# Reading the interface of a minibinder on a NUDIX hydrolase

The binder covers a broad surface of a Paenibacillus NUDIX hydrolase: several β-strands bearing aliphatic and aromatic side chains, a loop containing histidine and lysine, and a neighbouring helical stretch. It is a 66-residue minibinder, and each round tries one or two replacements on the running best. All structures and binding outcomes here are computer predictions, not measurements.

Target sequence: MAVVRVFVRDDRDRVLLVQTRHKHMDGHYWIVPGGMIEEGEYSRDAAIREVQEETGLRITIKRLVWVEESKNDEGRIGSIYYFVAEAANGAPIVGYDPELPENGQKIIDVAYKSRDEIQRLEKVYPEIMKHDDFWAIMEADAHDPYVTRPSRGFGHD

Starting binder: MVRVTIERDPEAGLVRVTVQSDDDPEPISGEVIDDDEPFSAVMKSDNVYAHAFMDEGLLSVFIFER

Co-folded model of the target and the binder:
Amino acid sequence: MAVVRVFVRDDRDRVLLVQTRHKHMDGHYWIVPGGMIEEGEYSRDAAIREVQEETGLRITIKRLVWVEESKNDEGRIGSIYYFVAEAANGAPIVGYDPELPENGQKIIDVAYKSRDEIQRLEKVYPEIMKHDDFWAIMEADAHDPYVTRPSRGFGHD
Amino acid sequence: MVRVTIERDPEAGLVRVTVQSDDDPEPISGEVIDDDEPFSAVMKSDNVYAHAFMDEGLLSVFIFER
């Protein structure tokens, strides 16, 4: 099981976010575009596909910034790939799932958000975008993508 | 050095993340909900900022050391 998340940046240092409905409560949250890597799909291709589906934007992958591995509740290892990208075309367009009714659409808005705007959002994921270290890493030329160093232990000891 | 421990409670649908820096006298911890919505927890000490992020049933633990 693998997931991609994409920090799509514009030329004003904003980050592309999608506004998504909660499934189990009223309201919504902002999240970077992404989703599950499909069977037989490379991670870069999944990132490009997910951004296109959710926002209409065609992107160029610039950097792999983080890779995380974790065990799920069944003990299987999954991976999350975090990319930095730039869009090749103009304004984003809210993605639409034709199999869902209009009031059942998960994505309800798409926008580039500045650092200051992100700081003011009540719910934004990943929340590291509210931290100065995230922005320092975005500005750095080199970065070890295994920046988190959790023990790989799962379950109770 | 920073040690991370991840403890899953499948009955409660929670995952507890504990972060121990060698420079801290006590560990810090937080919990995230493991369901089909994103969830995060921020854990801070004088020496460590840690962020647990549950996404699509996969956990990321971001650690920034001071």
């Amino acid at each position: 099981m693998a997931v991609v998340r994409v920090f799509v940046r514009d030329d004003r240092d904003r980050v592309l976010l999608v506004q998504t409905r909660h499934k189990h409560m009223d309201g919504h949250y902002w999240i970077v575009p992404g989703g599950m890597i499909e069977e037989g799909e490379y991670s870069r291709d999944a990132a490009i596909r997910e951004v296109q589906e959710e926002t209409g934007l065609r992107i160029t992958i610039k950097r792999l910034v983080w890779v995380e591995e974790s065990k799920n509740d069944e003990g299987r290892i999954g991976s999350i790939y975090y990319f930095v990208a730039e869009a090749a075309n103009g304004a984003p367009i809210v993605g639409y799932d034709p199999e869902l009714p209009e009031n059942g659409q998960k994505i309800i808005d798409v926008a580039y958000k500045s650092r200051d705007e992100i700081q003011r959002l009540e719910k934004v994921y990943p929340e590291i975008m509210k931290h100065d270290d995230f922005w320092a890493i975005m500005e750095a030329d080199a970065h070890d993508p295994y920046v988190t160093r959790p023990s790989r232990g799962f379950g109770h000891d | 050095m920073v040690r991370v421990t991840i403890e899953r409670d499948p009955e409660a649908g929670l995952v507890r993340v504990t972060v121990q820096s060698d420079d801290d006298p006590e560990p810090i911890s937080g919990e995230v909900i493991d369901d089909d919505e994103p969830f995060s927890a921020v854990m801070k000490s004088d020496n460590v900022y840690a962020h647990a992020f549950m996404d699509e049933g996969l956990l990321s633990v971001f650690i920034f050391e001071r």

## Round 1: F53L + F64L

If F53L + F64L were adopted, would the pair be worth keeping? No, predicted binding declines steeply.

The binder's Phe53 rests on target Tyr125 and Pro126, while its Phe64 lies against target Ile128, His131, Asp133 and Ile137. With leucines there, no reliable complex emerges. Leucine is hydrophobic but lacks the ring's broad face, so lost packing is a plausible cause, though either site could be responsible.

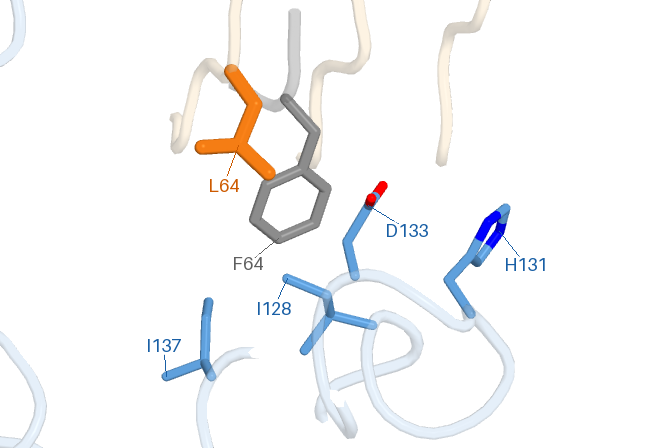
F64L beside target Ile128, His131, Asp133 and Ile137, with the old side chain gray, the new one orange and target residues blue. These views use one predicted model apiece and draw its polar contacts as dashes; a bond that most other predictions lack is treated as absent in the text.

## Round 2: D35V + S60L

Is D35V + S60L likely to make the binder stickier toward the target? No, it is predicted to be far less sticky.

Binder Asp35 only grazes target His24, whereas binder Ser60 sits against target Glu68 and hydrogen-bonds to Tyr82. The variant has no dependable pose. Leucine removes the hydroxyl and adds bulk, making S60L the more natural suspect, but the pair is not separated.

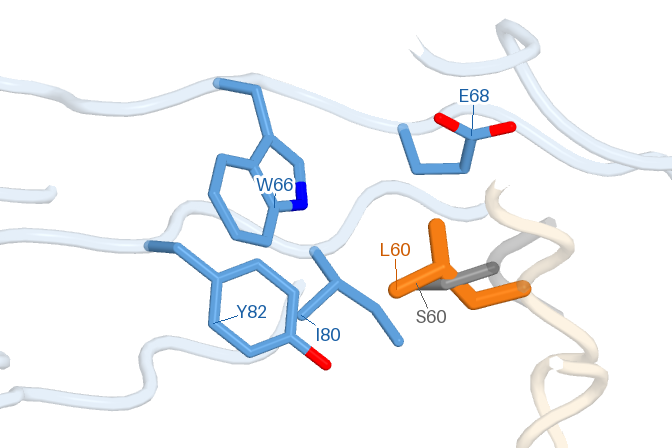
S60L among target Trp66, Glu68, Ile80 and Tyr82.

## Round 3: P38M + F64R

How does P38M + F64R rate as a change to binding? Very harmful, by prediction.

Binder Pro38 nestles against target Tyr29, Ile31 and Tyr125. Methionine trades its compact ring for a flexible chain, while arginine at binder position 64 brings charge to a site lined partly by isoleucines. Either could explain why the binder can no longer be placed with confidence.

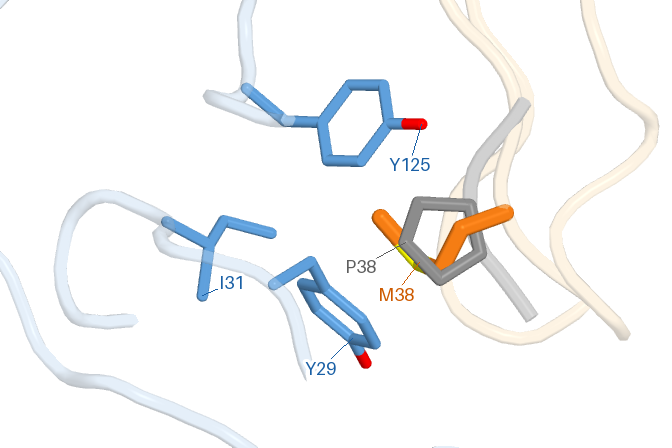
P38M near target Tyr29, Ile31 and Tyr125.

## Round 4: F62L

Would F62L tighten or loosen the grip on the target? Loosen it greatly, the prediction says.

Binder Phe62 fits against target Trp66, Tyr82 and Ile128, and leucine leaves no convincing bound arrangement. Since this replacement comes alone, it suggests that hydrophobicity is not enough here: the aromatic patch seems to need the size and flatness of a ring.

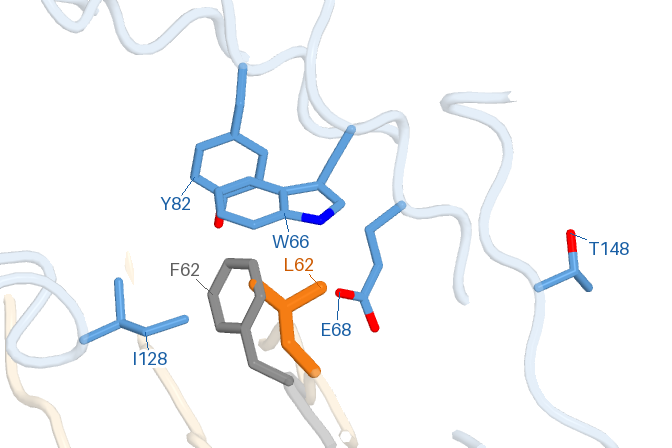
F62L with target Trp66, Glu68, Tyr82, Ile128 and Thr148.

## Round 5: D55W

Would D55W be worth keeping for binding purposes? No, modelled binding falls sharply.

Binder Asp55 forms a salt bridge with target Arg5. Tryptophan cannot supply the negative charge and needs much more room. No trustworthy pose remains, so the lost pairing and possible crowding cannot be told apart.

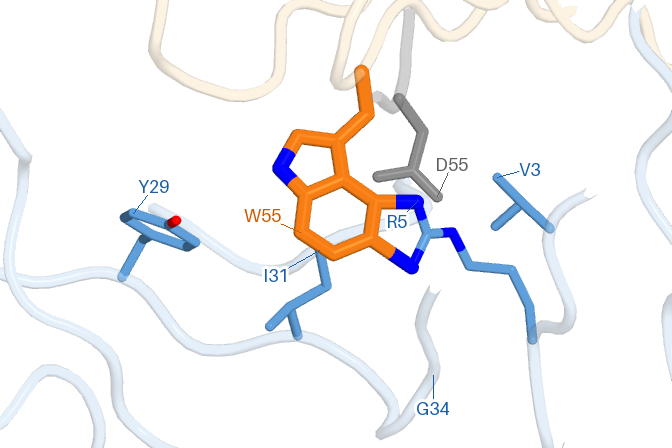
D55W with target Val3, Arg5, Tyr29, Ile31 and Gly34.

## Round 6: E37Y

Is E37Y likely to make the binder stickier? No, much less sticky is the expectation.

Binder Glu37 lies along the target loop of His22, Lys23 and His24, hydrogen-bonding to His22 and to the backbone of the other two. With tyrosine, the docking becomes uncertain. A single hydroxyl on a rigid ring probably cannot reproduce the bonds of a carboxylate.

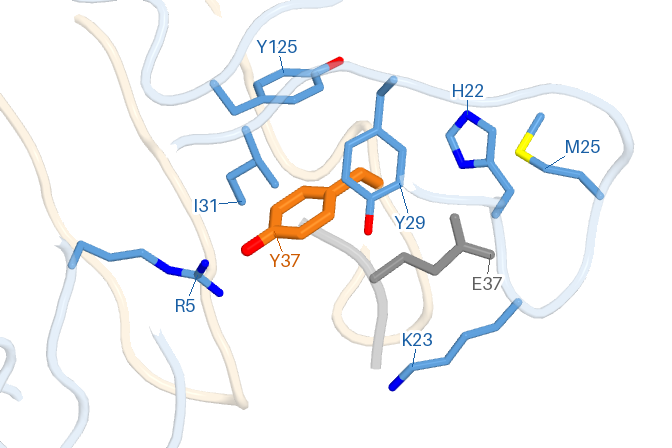
E37Y with target Arg5, His22, Lys23, Met25, Tyr29, Ile31 and Tyr125.

## Round 7: E37I + H51Q

How should E37I + H51Q be rated for binding? Strongly harmful, according to the model.

Isoleucine at binder position 37 has no polar group to offer the target loop. Glutamine displaces binder His51, which lies against target Pro126, Glu127 and Ile128 and bonds to the Ile128 backbone. No credible pose results. Losing Glu37 could account for that, so glutamine's own effect stays unknown.

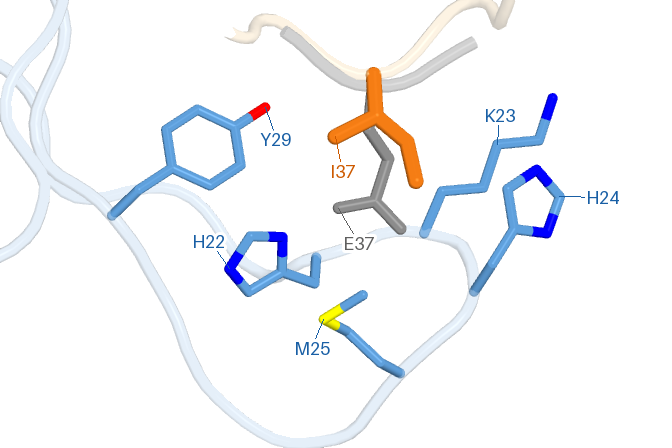
E37I beside target His22, Lys23, His24, Met25 and Tyr29.

## Round 8: E37K

Would E37K tighten or loosen the grip? Loosen it, in the prediction.

The binder still docks, with Lys37 touching target His22 and Met25, but the glutamate's hydrogen bonds to the loop are gone. Lysine is a donor where an acceptor seems to be wanted. Its flexibility may explain why it costs less than tyrosine.

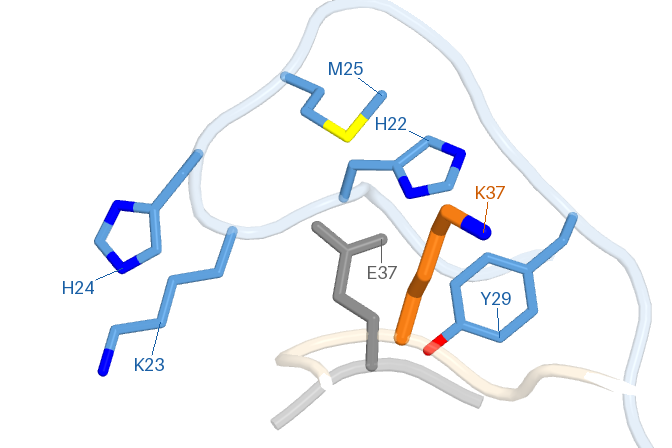
E37K beside target His22, Lys23, His24, Met25 and Tyr29.

## Round 9: L59V

If L59V were adopted, would it be worth keeping? Not especially; predicted binding barely changes.

Binder Leu59 hydrogen-bonds through its backbone to target Ser70, which Val59 merely brushes. Elsewhere, binder Thr5 meets target Gly155, and binder Asp36 loses its bond to target His24. These shifts may be minor or may cancel out. The starting design remains the running best.

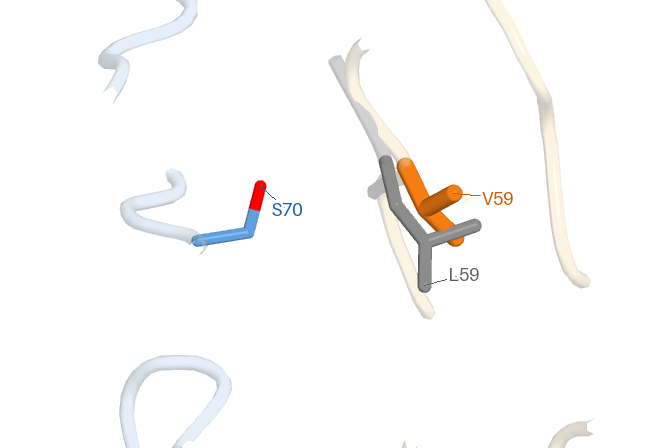
L59V next to target Ser70.

## Round 10: P38Y

Is P38Y likely to make the binder stickier? No, it is computed to be far less sticky.

An aromatic ring might seem a good partner for target Tyr29 and Tyr125, yet this variant finds no reliable pose. Proline may already fill the space beside them and Ile31, and its constrained backbone may help position the neighbouring binder Glu37.

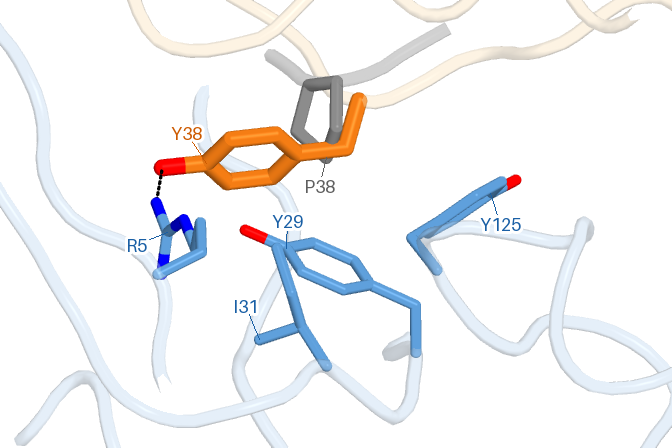
P38Y with target Arg5, Tyr29, Ile31 and Tyr125.

## Round 11: L58G

How does L58G rate as a modification? Very harmful to predicted binding.

Binder Leu58 covers target Met1, Val3, Gly78, Ser79 and Ile80. Glycine leaves no side chain for this mostly nonpolar patch and also makes the binder's strand more flexible. Both effects could contribute to the absence of a well-defined complex.

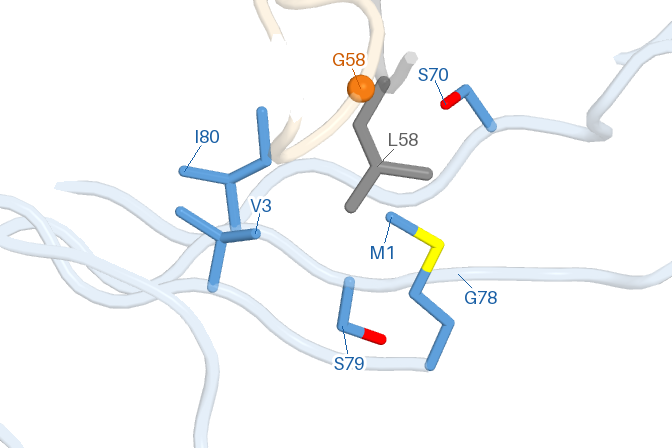
L58G overlaid on the earlier design's pose, with target Met1, Val3, Ser70, Gly78, Ser79 and Ile80.

## Round 12: K44S + I63V

Would K44S + I63V tighten or loosen the grip? Tighten it, by prediction, and this becomes the running best.

Binder position 44 makes no lasting target contact as either lysine or serine. Binder Ile63 skims target Arg149, whereas the shorter Val63 settles against Pro150, and binder Val4 gains a backbone hydrogen bond with target Gly153. The target's C-terminal loop may fit more closely, but neither replacement can be credited alone.

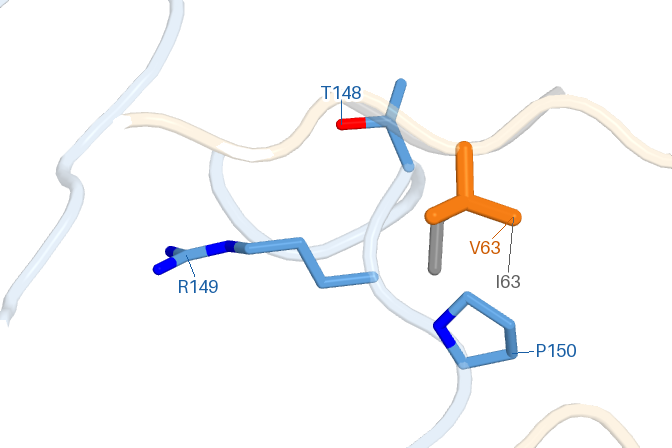
I63V beside target Thr148, Arg149 and Pro150.

## Round 13: S40G + V61Y

Would S40G + V61Y be worth keeping? No, binding is predicted to decline.

Binder Ser40 touches target Tyr125 and hydrogen-bonds to Glu127; glycine hardly reaches either. Binder Val61 only brushes target Glu68 and Arg149, while Tyr61 lies against Arg149 and hydrogen-bonds to it. Binder Phe62 also gains target Thr148, but the Val4 bond to target Gly153 disappears. The losses may outweigh the gains, though the pair's effects cannot be separated.

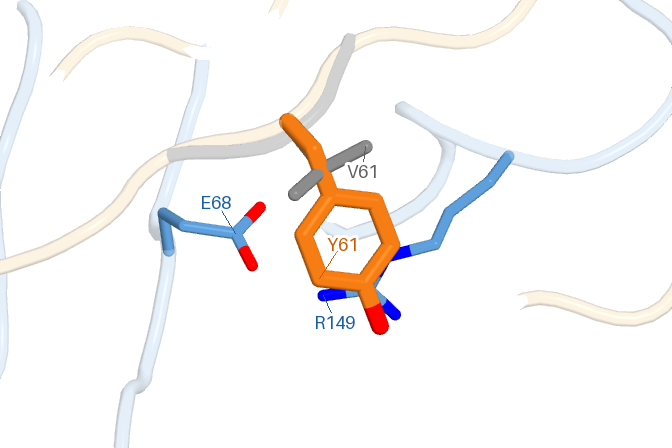
V61Y beside target Glu68 and Arg149.

## Round 14: E37F

Is E37F likely to make the binder stickier? No, far less sticky in the model.

Binder Phe37 rests on target His22 and Tyr29 but makes none of the glutamate's hydrogen bonds. Binder Arg8 gains a salt bridge with target Asp73, while binder Val4 loses its bond to Gly153. As with tyrosine and lysine, the missing carboxylate is the likeliest explanation.

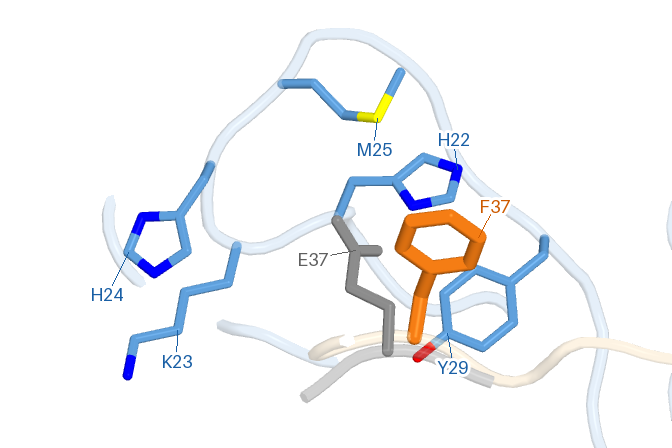
E37F beside target His22, Lys23, His24, Met25 and Tyr29.

## Round 15: L58V

How should L58V be rated? Neutral for predicted binding, so it is not carried forward.

Binder Val58 gives up target Val3 but keeps Met1, Gly78, Ser79 and Ile80. Binder Asp55 now reaches target Ile80, Arg8 pairs with target Asp73, and Val61 bonds through its backbone to target Glu68, while Val4 lets go of target Gly153. Compared with glycine, valine apparently retains enough nonpolar bulk.

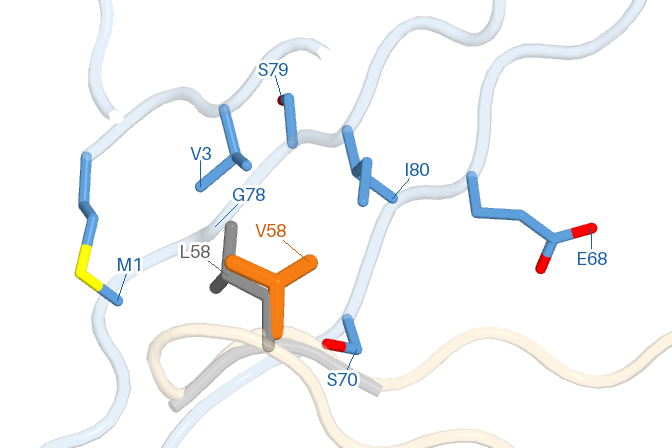
L58V with target Met1, Val3, Glu68, Ser70, Gly78, Ser79 and Ile80.

## Round 16: D55R + L58D

Would D55R + L58D tighten or loosen the grip? It is expected to loosen it severely.

Arginine at binder position 55 turns the salt bridge with target Arg5 into a meeting of like charges. Aspartate at binder position 58 puts charge on the patch around target Val3 and Ile80. Either could explain the lack of a reliable pose.

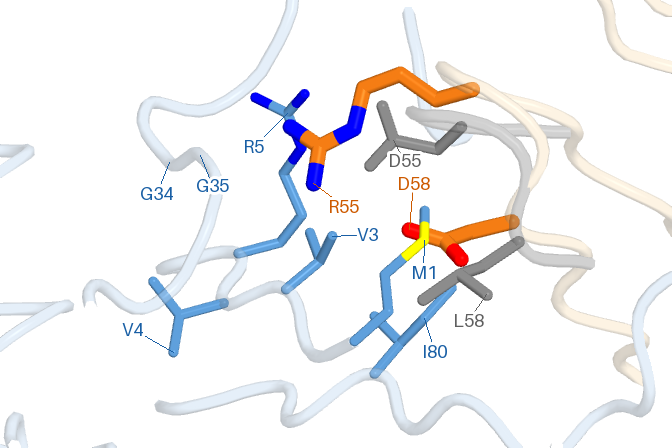
D55R + L58D overlaid on the earlier design's pose, with target Met1, Val3, Val4, Arg5, Gly34, Gly35 and Ile80.

## Round 17: H51N

If H51N were adopted, would it be worth keeping? Yes, predicted binding improves, and it joins the running best.

By this stage, binder His51 simply rests against target Ile128. Asn51 keeps that contact and hydrogen-bonds to the backbone of target Glu127 and Ile128. Binder Ser40 and Val42 also close onto Glu127, although the Val4 bond to target Gly153 goes. The short amide seems better matched to this stretch of backbone than the ring.

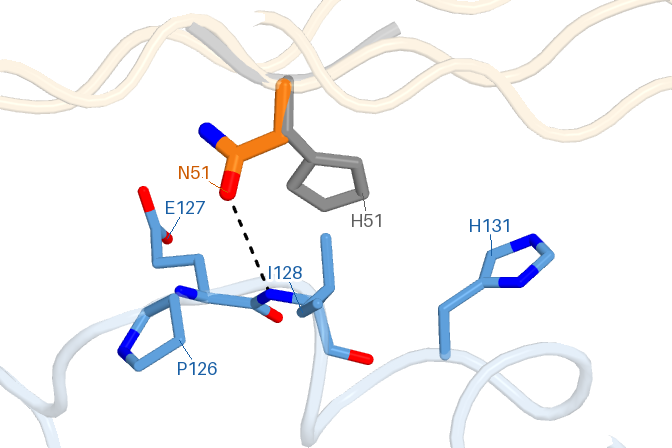
H51N beside target Pro126, Glu127, Ile128 and His131.

## Round 18: R8H

Is R8H likely to make the binder stickier? No, it is predicted to be less sticky.

Like Arg8, binder His8 hydrogen-bonds to the backbone of target Lys71 and touches Asn72, so the contacts do not explain the decline. Losing positive charge near target Asp73 is one possibility.

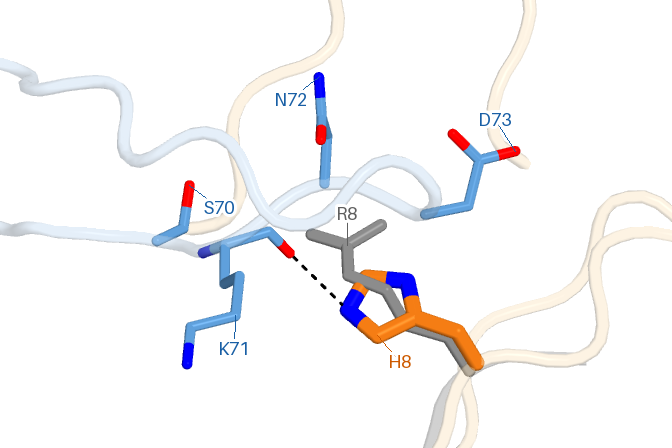
R8H beside target Ser70, Lys71, Asn72 and Asp73.

## The resulting design

The overall best carries K44S + H51N + I63V. It has a confidently modelled interface and is predicted to bind far better than the start.

Final binder: MVRVTIERDPEAGLVRVTVQSDDDPEPISGEVIDDDEPFSAVMSSDNVYANAFMDEGLLSVFVFER

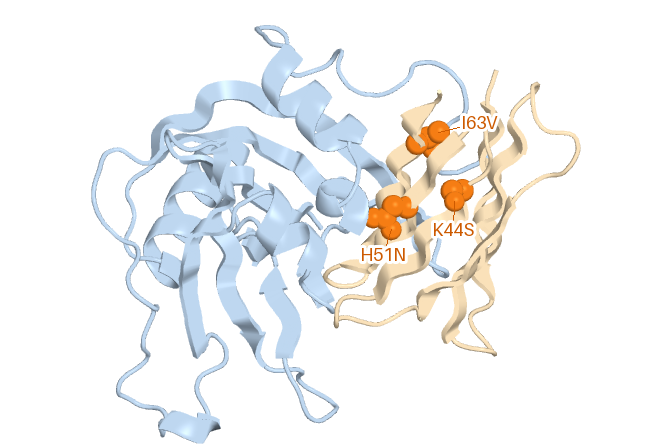
The final complex, with the target pale blue, the binder pale orange and side chains that differ from the start as orange spheres.

## What this target wants from a binder

The predictions favor a hydrophobic centre with closely matched polar contacts around it. Binder position 62 wants phenylalanine against target Trp66, Tyr82 and Ile128. Position 58 wants an aliphatic side chain, leucine or valine, over target Ile80, and position 38 favors compact proline between target Tyr29 and Tyr125. Binder Phe53 and Phe64 look worth retaining, though they are only tested in paired replacements.

Among the binder's polar residues, the predictions favor Glu37 for the target's His22–His24 loop, Asp55 opposite target Arg5, Asn51 for the backbone of target Glu127 and Ile128, and arginine over histidine at position 8. Evidence for the small hydroxyls of binder Ser40 and Ser60, and for Ser44 with Val63, again comes only from pairs.

The predictions argue against trading the binder's aromatic rings for leucine, stripping position 58 to glycine, putting bulky rings at 37, 38 or 55, and reversing the charge at 37. Extra contacts elsewhere do not appear to make up for losing a well-matched hydrogen-bonding group such as Glu37.